Side-chain swaps in a minibinder against a cupin domain protein

The target is a cupin type-2 domain-containing protein from saccharomyceta.

Target sequence: MVFSKVANREEPVYDATRPFPALKVLYHYKVLSAPGNSVLALKVTFPPGGSTPPHTHAGAFVAVHVLSGSVLNKMDDDPMTIKNAGDSFYEAPGCRHRISDNASETEEAVIIAMLMLSTEKMDEIVNKEGAAGLLVIDEEYREAQMEKLQAQHGAK

Starting binder sequence: GKKFASDMLQLAIMIILSEATPEIYEGAKARIRKELKKVKRKGSKKEAEEAQKAAEQILSVIQEAQEEQEAQ

Predicted starting complex, target first:
């Protein structure tokens, strides 16, 4: 299948067997021009076939730039789009990221996500859970993800 | 009860997938035990039993993941 901005591309259903992306904090700053707010940037690396379960970002505003490769993006009930290297998009506070997947089964994809949130809320999350706590997995997918982790760590 | 298990699953999943430091792992286990005590004090007998089972399962997975990561 050719990866393109074709409106009729079938939307994937989340499959916990697909690899979770790697998350790396690039920076975490207080926004001095807007006191009381902080920004945290994540480099998100999707291996081939990588997929993120449906999630929210704890009320943060998120600005995303696609650094390399291509990703599938579906926010709330809006149509799914394909975002290629050089594209950008944003996620409104409280928006549900229903599809956040590598568009390729053979190539890596990399995005940069900058999250903005009140300093108080961001510190609360980061101190308790690390920056990964800014990715809040929808409740219905947590048991399946845990079962995968149990199989990976217990069954080997 | 149900909120406890779901919140602790979120915590466990994300620390394991982010390959957290030993300090974060120990803090998460301590937090799960603390929150379990609150549920056992305030919940029904059934809720307390369900929370206990969930906590034991989640703590076991966290411990196994931590040991595997340290072995690499």
């Amino acid at each position: 299948m050719v990866f393109s901005k074709v409106a009729n591309r079938e939307e994937p259903v989340y499959d916990a067997t697909r690899p979770f992306p790697a998350l790396k904090v690039l920076y975490h700053y207080k926004v001095l021009s807007a006191p009381g707010n902080s920004v945290l940037a994540l480099k998100v690396t999707f291996p081939p076939g990588g997929s993120t379960p449906p999630h929210t970002h704890a009320g943060a505003f998120v600005a995303v730039h696609v650094l390399s490769g291509s990703v599938l993006n579906k926010m709330d009930d809006d149509p799914m789009t394909i975002k290629n290297a050089g594209d950008s998009f944003y996620e409104a506070p409280g928006c549900r990221h229903r599809i956040s997947d590598n568009a390729s089964e053979t190539e890596e994809a990399v995005i940069i996500a900058m999250l903005m949130l009140s300093t108080e809320k961001m510190d609360e999350i980061v101190n308790k859970e690390g920056a990964a706590g800014l990715l809040v997995i929808d409740e219905e997918y947590r048991e399946a993800q845990m079962e995968k982790l149990q199989a990976q760590h217990g069954a080997k | 009860g149900k909120k406890f298990a779901s919140d602790m699953l979120q915590l466990a999943i994300m620390i394991i997938l982010s390959e957290a430091t030993p300090e974060i792992y120990e803090g998460a286990k301590a937090r799960i035990r603390k929150e379990l005590k609150k549920v056992k004090r305030k919940g029904s007998k059934k809720e307390a039993e369900e929370a206990q089972k969930a906590a034991e399962q989640i703590l076991s997975v966290i411990q196994e993941a931590q040991e595997e990561q340290e072995a690499q």

Every structure and binding effect described here is a computer prediction, not a measurement.

The first mutant carries Q10K, and its predicted effect is strongly negative. In the binder's first helix, Gln10 hydrogen-bonds to the backbone of target Leu135 and Ile137. Lysine gives up these bonds for a salt bridge with target Glu129, which apparently cannot replace an amide matched to the backbone. The starting design remains the parent sequence, the best so far and the basis for comparison.

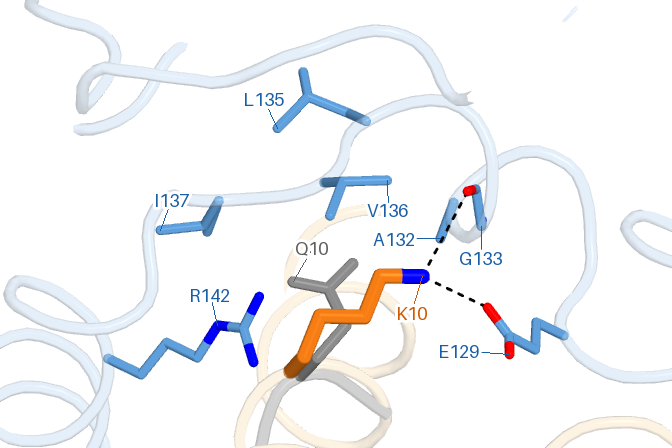
Q10K, with the old side chain gray, the new one orange and target residues blue, including Glu129, Leu135 and Ile137. Only one of the repeated predictions is pictured each time, with dashes for its possible hydrogen bonds; a bond that most other predictions lack is treated as absent in the text.

For A20G, the predicted effect is neutral. Neither alanine nor glycine makes lasting contact with the target from this binder loop, and the swap is not kept.

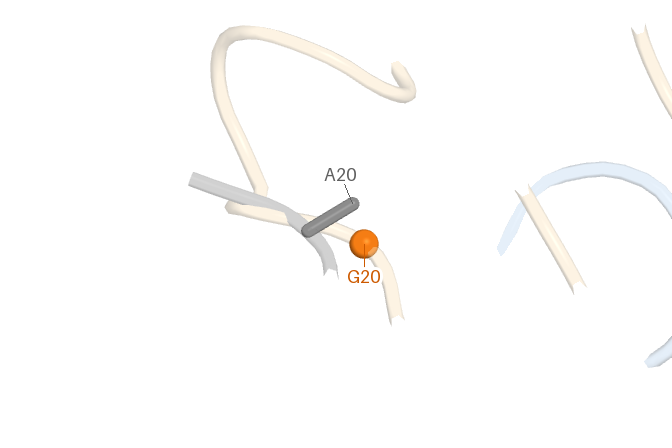
A20G, with no target residue near enough to draw.

E68A has a neutral predicted effect. In the binder's third helix, Glu68 lies against target His153 and hydrogen-bonds to it, whereas alanine hardly reaches it. That bond seems to contribute little, and the parent sequence stands.

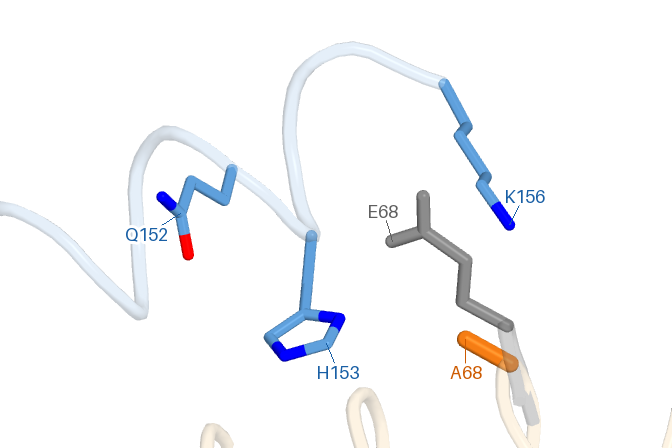
E68A beside target Gln152, His153 and Lys156.

With I13Y, the predicted effect is strongly negative. Ile13, in the binder's first helix, nestles against target Arg142, Gln145 and Leu149. The tyrosine mutant cannot be placed reliably, so its contacts are unknown, but the ring may be too bulky for this space. Isoleucine stays.

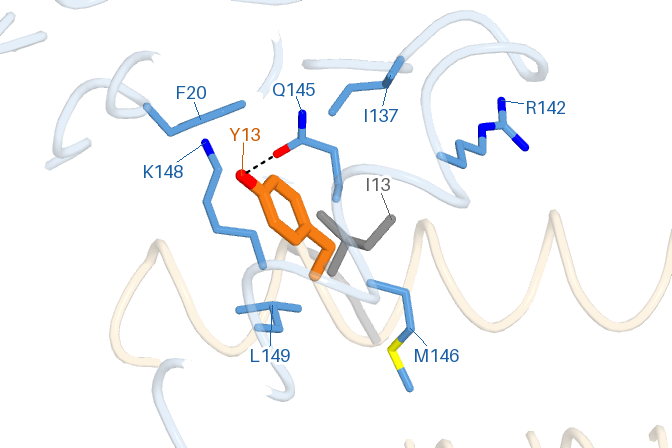
I13Y among target Phe20, Arg142, Gln145 and Leu149.

The predicted effect of S6H is negative. Early in the binder's first helix, the Ser6 hydroxyl hydrogen-bonds to target Glu139 and Arg142. Histidine still touches Glu139 and keeps a backbone bond to Arg142, but the side-chain bonds disappear, which probably explains the cost. Serine is retained.

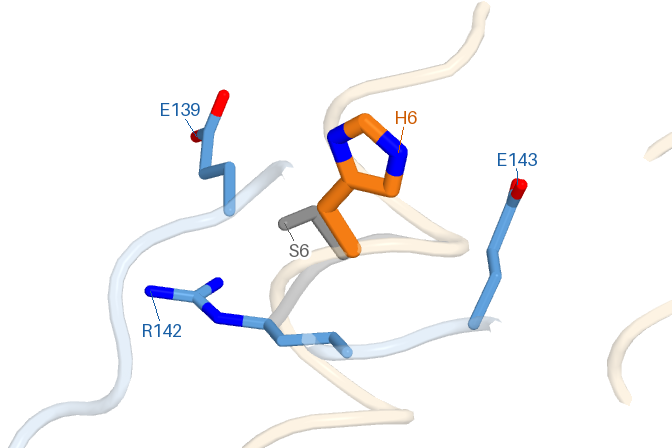
S6H next to target Glu139, Arg142 and Glu143.

Next comes I13F, whose predicted effect is strongly negative. As with tyrosine, no trustworthy arrangement emerges to replace isoleucine's contacts. Phenylalanine has no hydroxyl, so the aromatic ring itself is the likely problem, and the binder keeps Ile13.

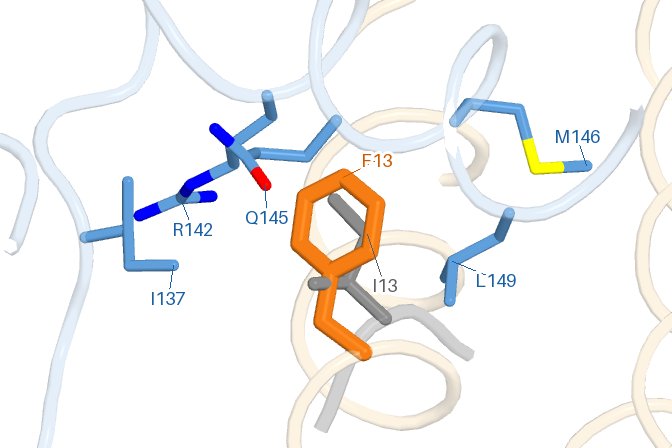
I13F among target Ile137, Arg142, Gln145, Met146 and Leu149.

The E64A swap has a positive predicted effect. Glu64, in the binder's third helix, only grazes target His153 and Gly154, and alanine likewise just brushes His153. Nearby, however, binder Val61 gains contact with target Leu149. Removing a long, charged side chain may let the helix settle more snugly. This mutant becomes the parent sequence.

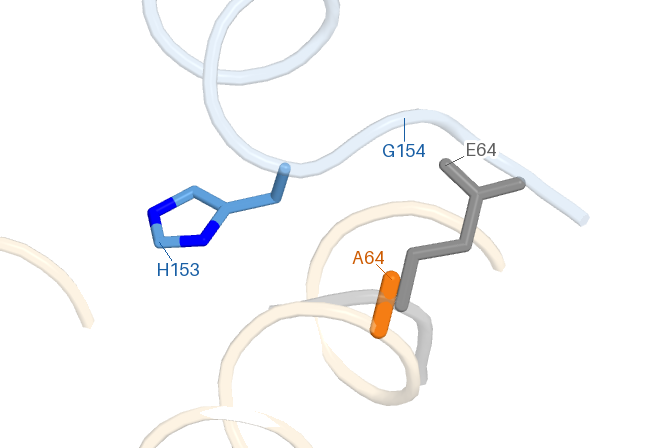
E64A near target His153 and Gly154.

For V61A, the predicted effect is negative. From the binder's third helix, Val61 rests on target Met146, Leu149 and Gln150. Alanine keeps the other contacts but loses Leu149, suggesting that this largely nonpolar patch needs more bulk than a methyl group provides. Valine stays.

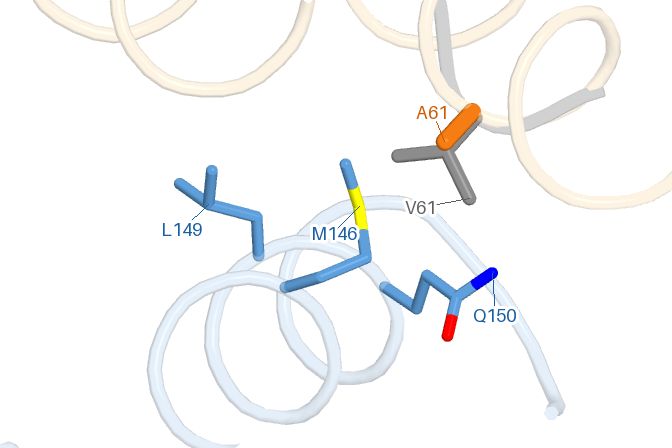
V61A facing target Met146, Leu149 and Gln150.

L9M gives a positive predicted effect. In the binder's first helix, leucine and methionine both lie against target Arg142, Glu143 and Met146, so the contacts alone do not explain the gain. A flexible, unbranched chain may simply follow this surface better. L9M joins E64A in the parent sequence.

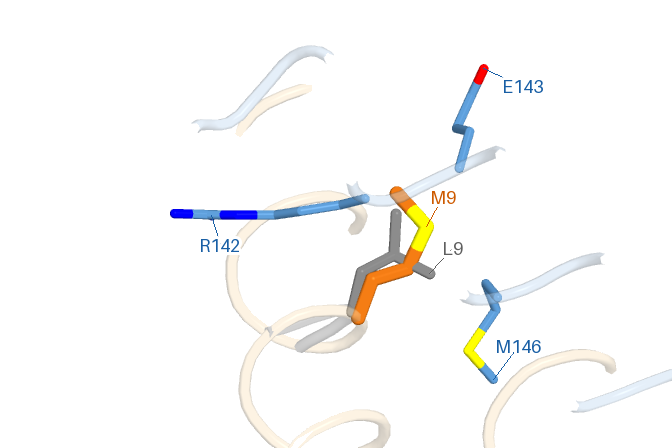
L9M against target Arg142, Glu143 and Met146.

In the Q57F mutant, the predicted effect is neutral. Gln57, in the binder's third helix, hydrogen-bonds to target Gln150, while phenylalanine leans on Gln150 and Met146. The added nonpolar contact may roughly offset the lost bond, and the swap is not carried forward.

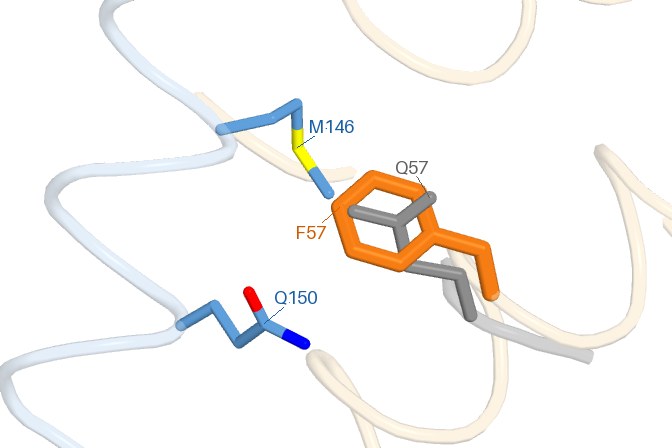
Q57F beside target Met146 and Gln150.

The predicted effect of M14Q is negative. Met14 reaches from the binder's first helix into a hydrophobic patch of target Phe20, Ala132, Leu135 and Ile137. Glutamine instead lies by target Glu129, Ala132 and Gly133, probably taking up similar room without the hydrophobic benefit. The parent sequence is unchanged.

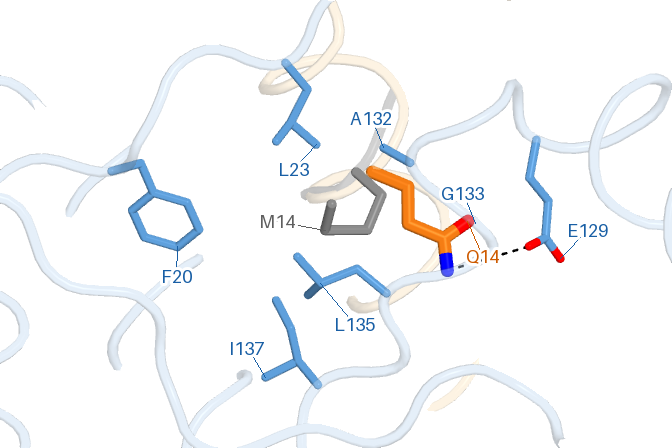
M14Q with target Phe20, Glu129, Ala132, Leu135 and Ile137.

At the same position, M14S has a positive predicted effect. Serine leaves the hydrophobic patch and touches only target Glu129, but its neighbours gain contacts. Binder Ile15 forms a backbone-to-backbone hydrogen bond with Glu129, and binder Ser18 bonds to the Glu129 backbone and meets target Gly130. Meanwhile, binder Leu17 loses target Leu149, and binder Arg31 loses its salt bridge to Glu129. A small residue plausibly lets the helix approach the target backbone in a way that methionine and glutamine do not. M14S enters the parent sequence.

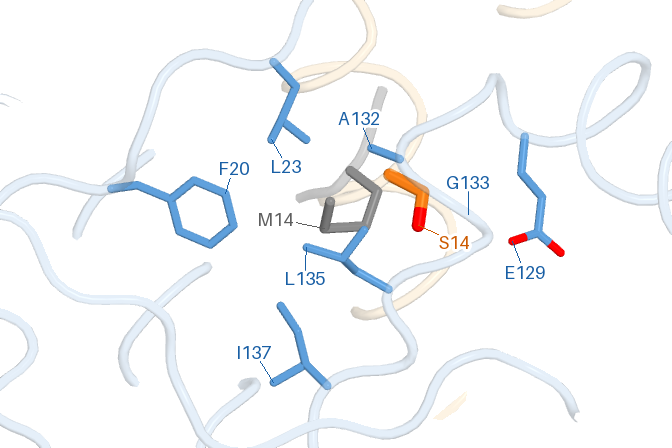
M14S with target Phe20, Glu129, Ala132, Leu135 and Ile137.

With S14R, the predicted effect is strongly negative. Where serine merely touches target Glu129, arginine forms a salt bridge with it and bonds to the backbone of target Leu135. The lost contacts of binder Leu17 and Arg31 also return. However, binder Gln10 loses its own bond to Leu135, and binder Ile15 lets go of Glu129. The long side chain seems to gain contacts at the expense of more valuable ones, so serine stays.

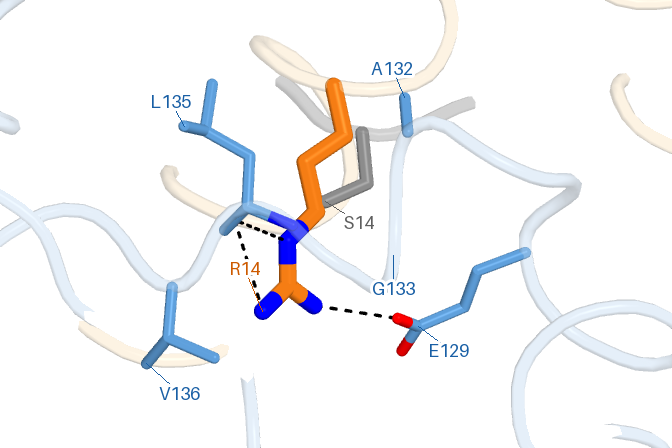
S14R near target Glu129, Ala132, Gly133 and Leu135.

The I15V mutant shows a neutral predicted effect. Like isoleucine, valine at this first-helix position touches target Glu129 and keeps the bond between their backbones. Isoleucine's extra carbon appears dispensable, but the parent sequence is left as it is.

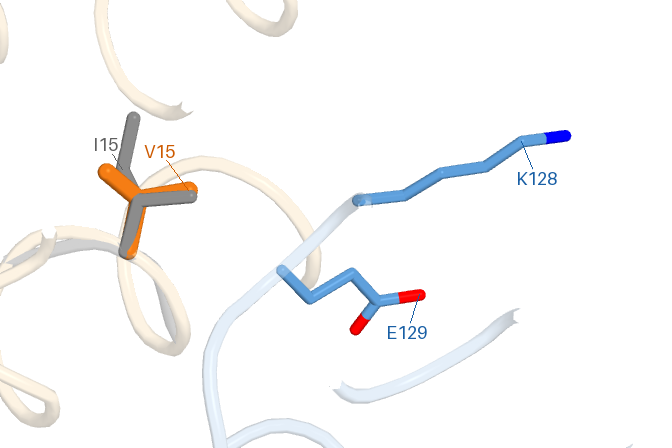
I15V beside target Lys128 and Glu129.

For D7K, the predicted effect is neutral. Aspartate and lysine both make only glancing contact with target Arg142 from the binder's first helix, which may be why reversing the charge matters so little. The swap is not kept.

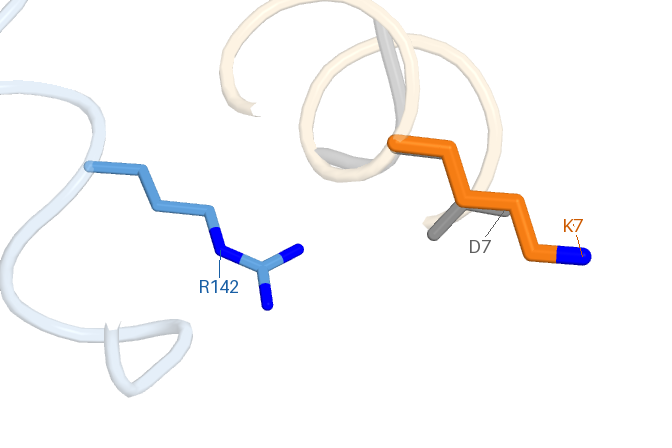
D7K near target Arg142.

I15K produces a strongly negative predicted effect. The lysine side chain bonds to the backbone of target Glu129, but the backbone-to-backbone bond made by isoleucine is lost. Binder Ser18 also loses its hold on target Glu129 and Gly130, and binder Arg31 comes close to the like-charged target Lys128. Lysine probably disturbs the close fit in this region, and isoleucine is retained.

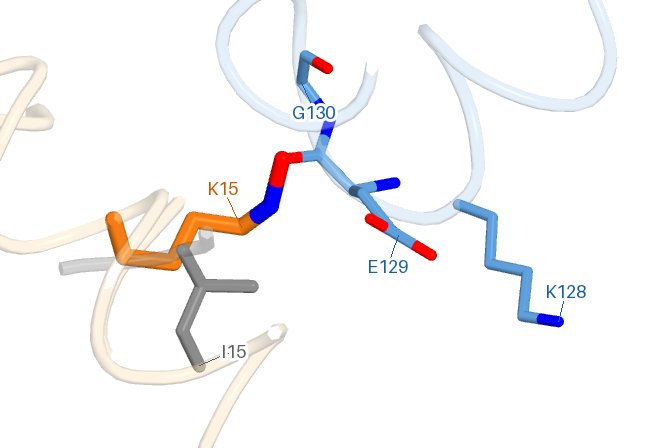
I15K beside target Lys128, Glu129 and Gly130.

The best design of the series combines L9M, M14S and E64A. Relative to the start, their joint predicted effect is strongly positive, and the interface is modelled with confidence.

Final binder sequence: GKKFASDMMQLAISIILSEATPEIYEGAKARIRKELKKVKRKGSKKEAEEAQKAAEQILSVIQAAQEEQEAQ

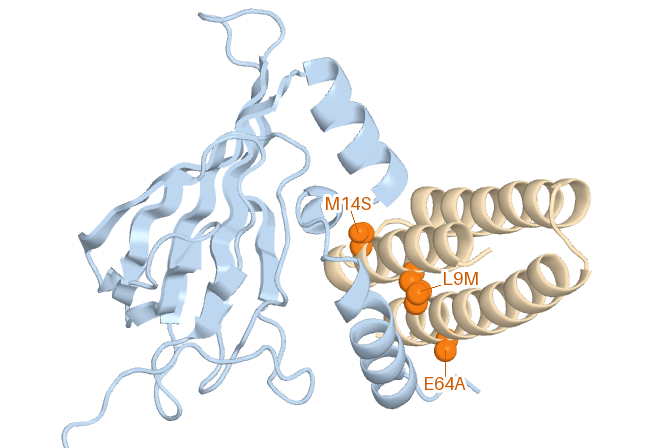
The final complex, with the target pale blue, the binder pale orange and the side chains changed by L9M, M14S and E64A as orange spheres.

Against this target, the predictions favor a binder whose first helix supplies well-placed hydrogen bonds. Binder Ser6 offers a small hydroxyl to target Glu139 and Arg142, and binder Gln10 offers an amide to the backbone of target Leu135 and Ile137. Along the target helix from Arg142 to Gln150, they favor medium-sized nonpolar side chains on the binder: methionine at 9, isoleucine at 13 and valine at 61. Near target Glu129, the preferred combination is a small serine at 14 with isoleucine or valine at 15, which goes with bonds from binder positions 15 and 18 to the target backbone. At 64, alanine is favored over glutamate.

The predictions argue against aromatic rings at binder position 13, histidine at 6, lysine at 10 or 15, long polar side chains at 14 and trimming 61 to alanine. Positions 7, 20, 57 and 68 tolerate the swaps tried. Where a mutant gains a salt bridge to target Glu129 while losing existing hydrogen bonds to the target backbone, the predictions favor keeping those bonds.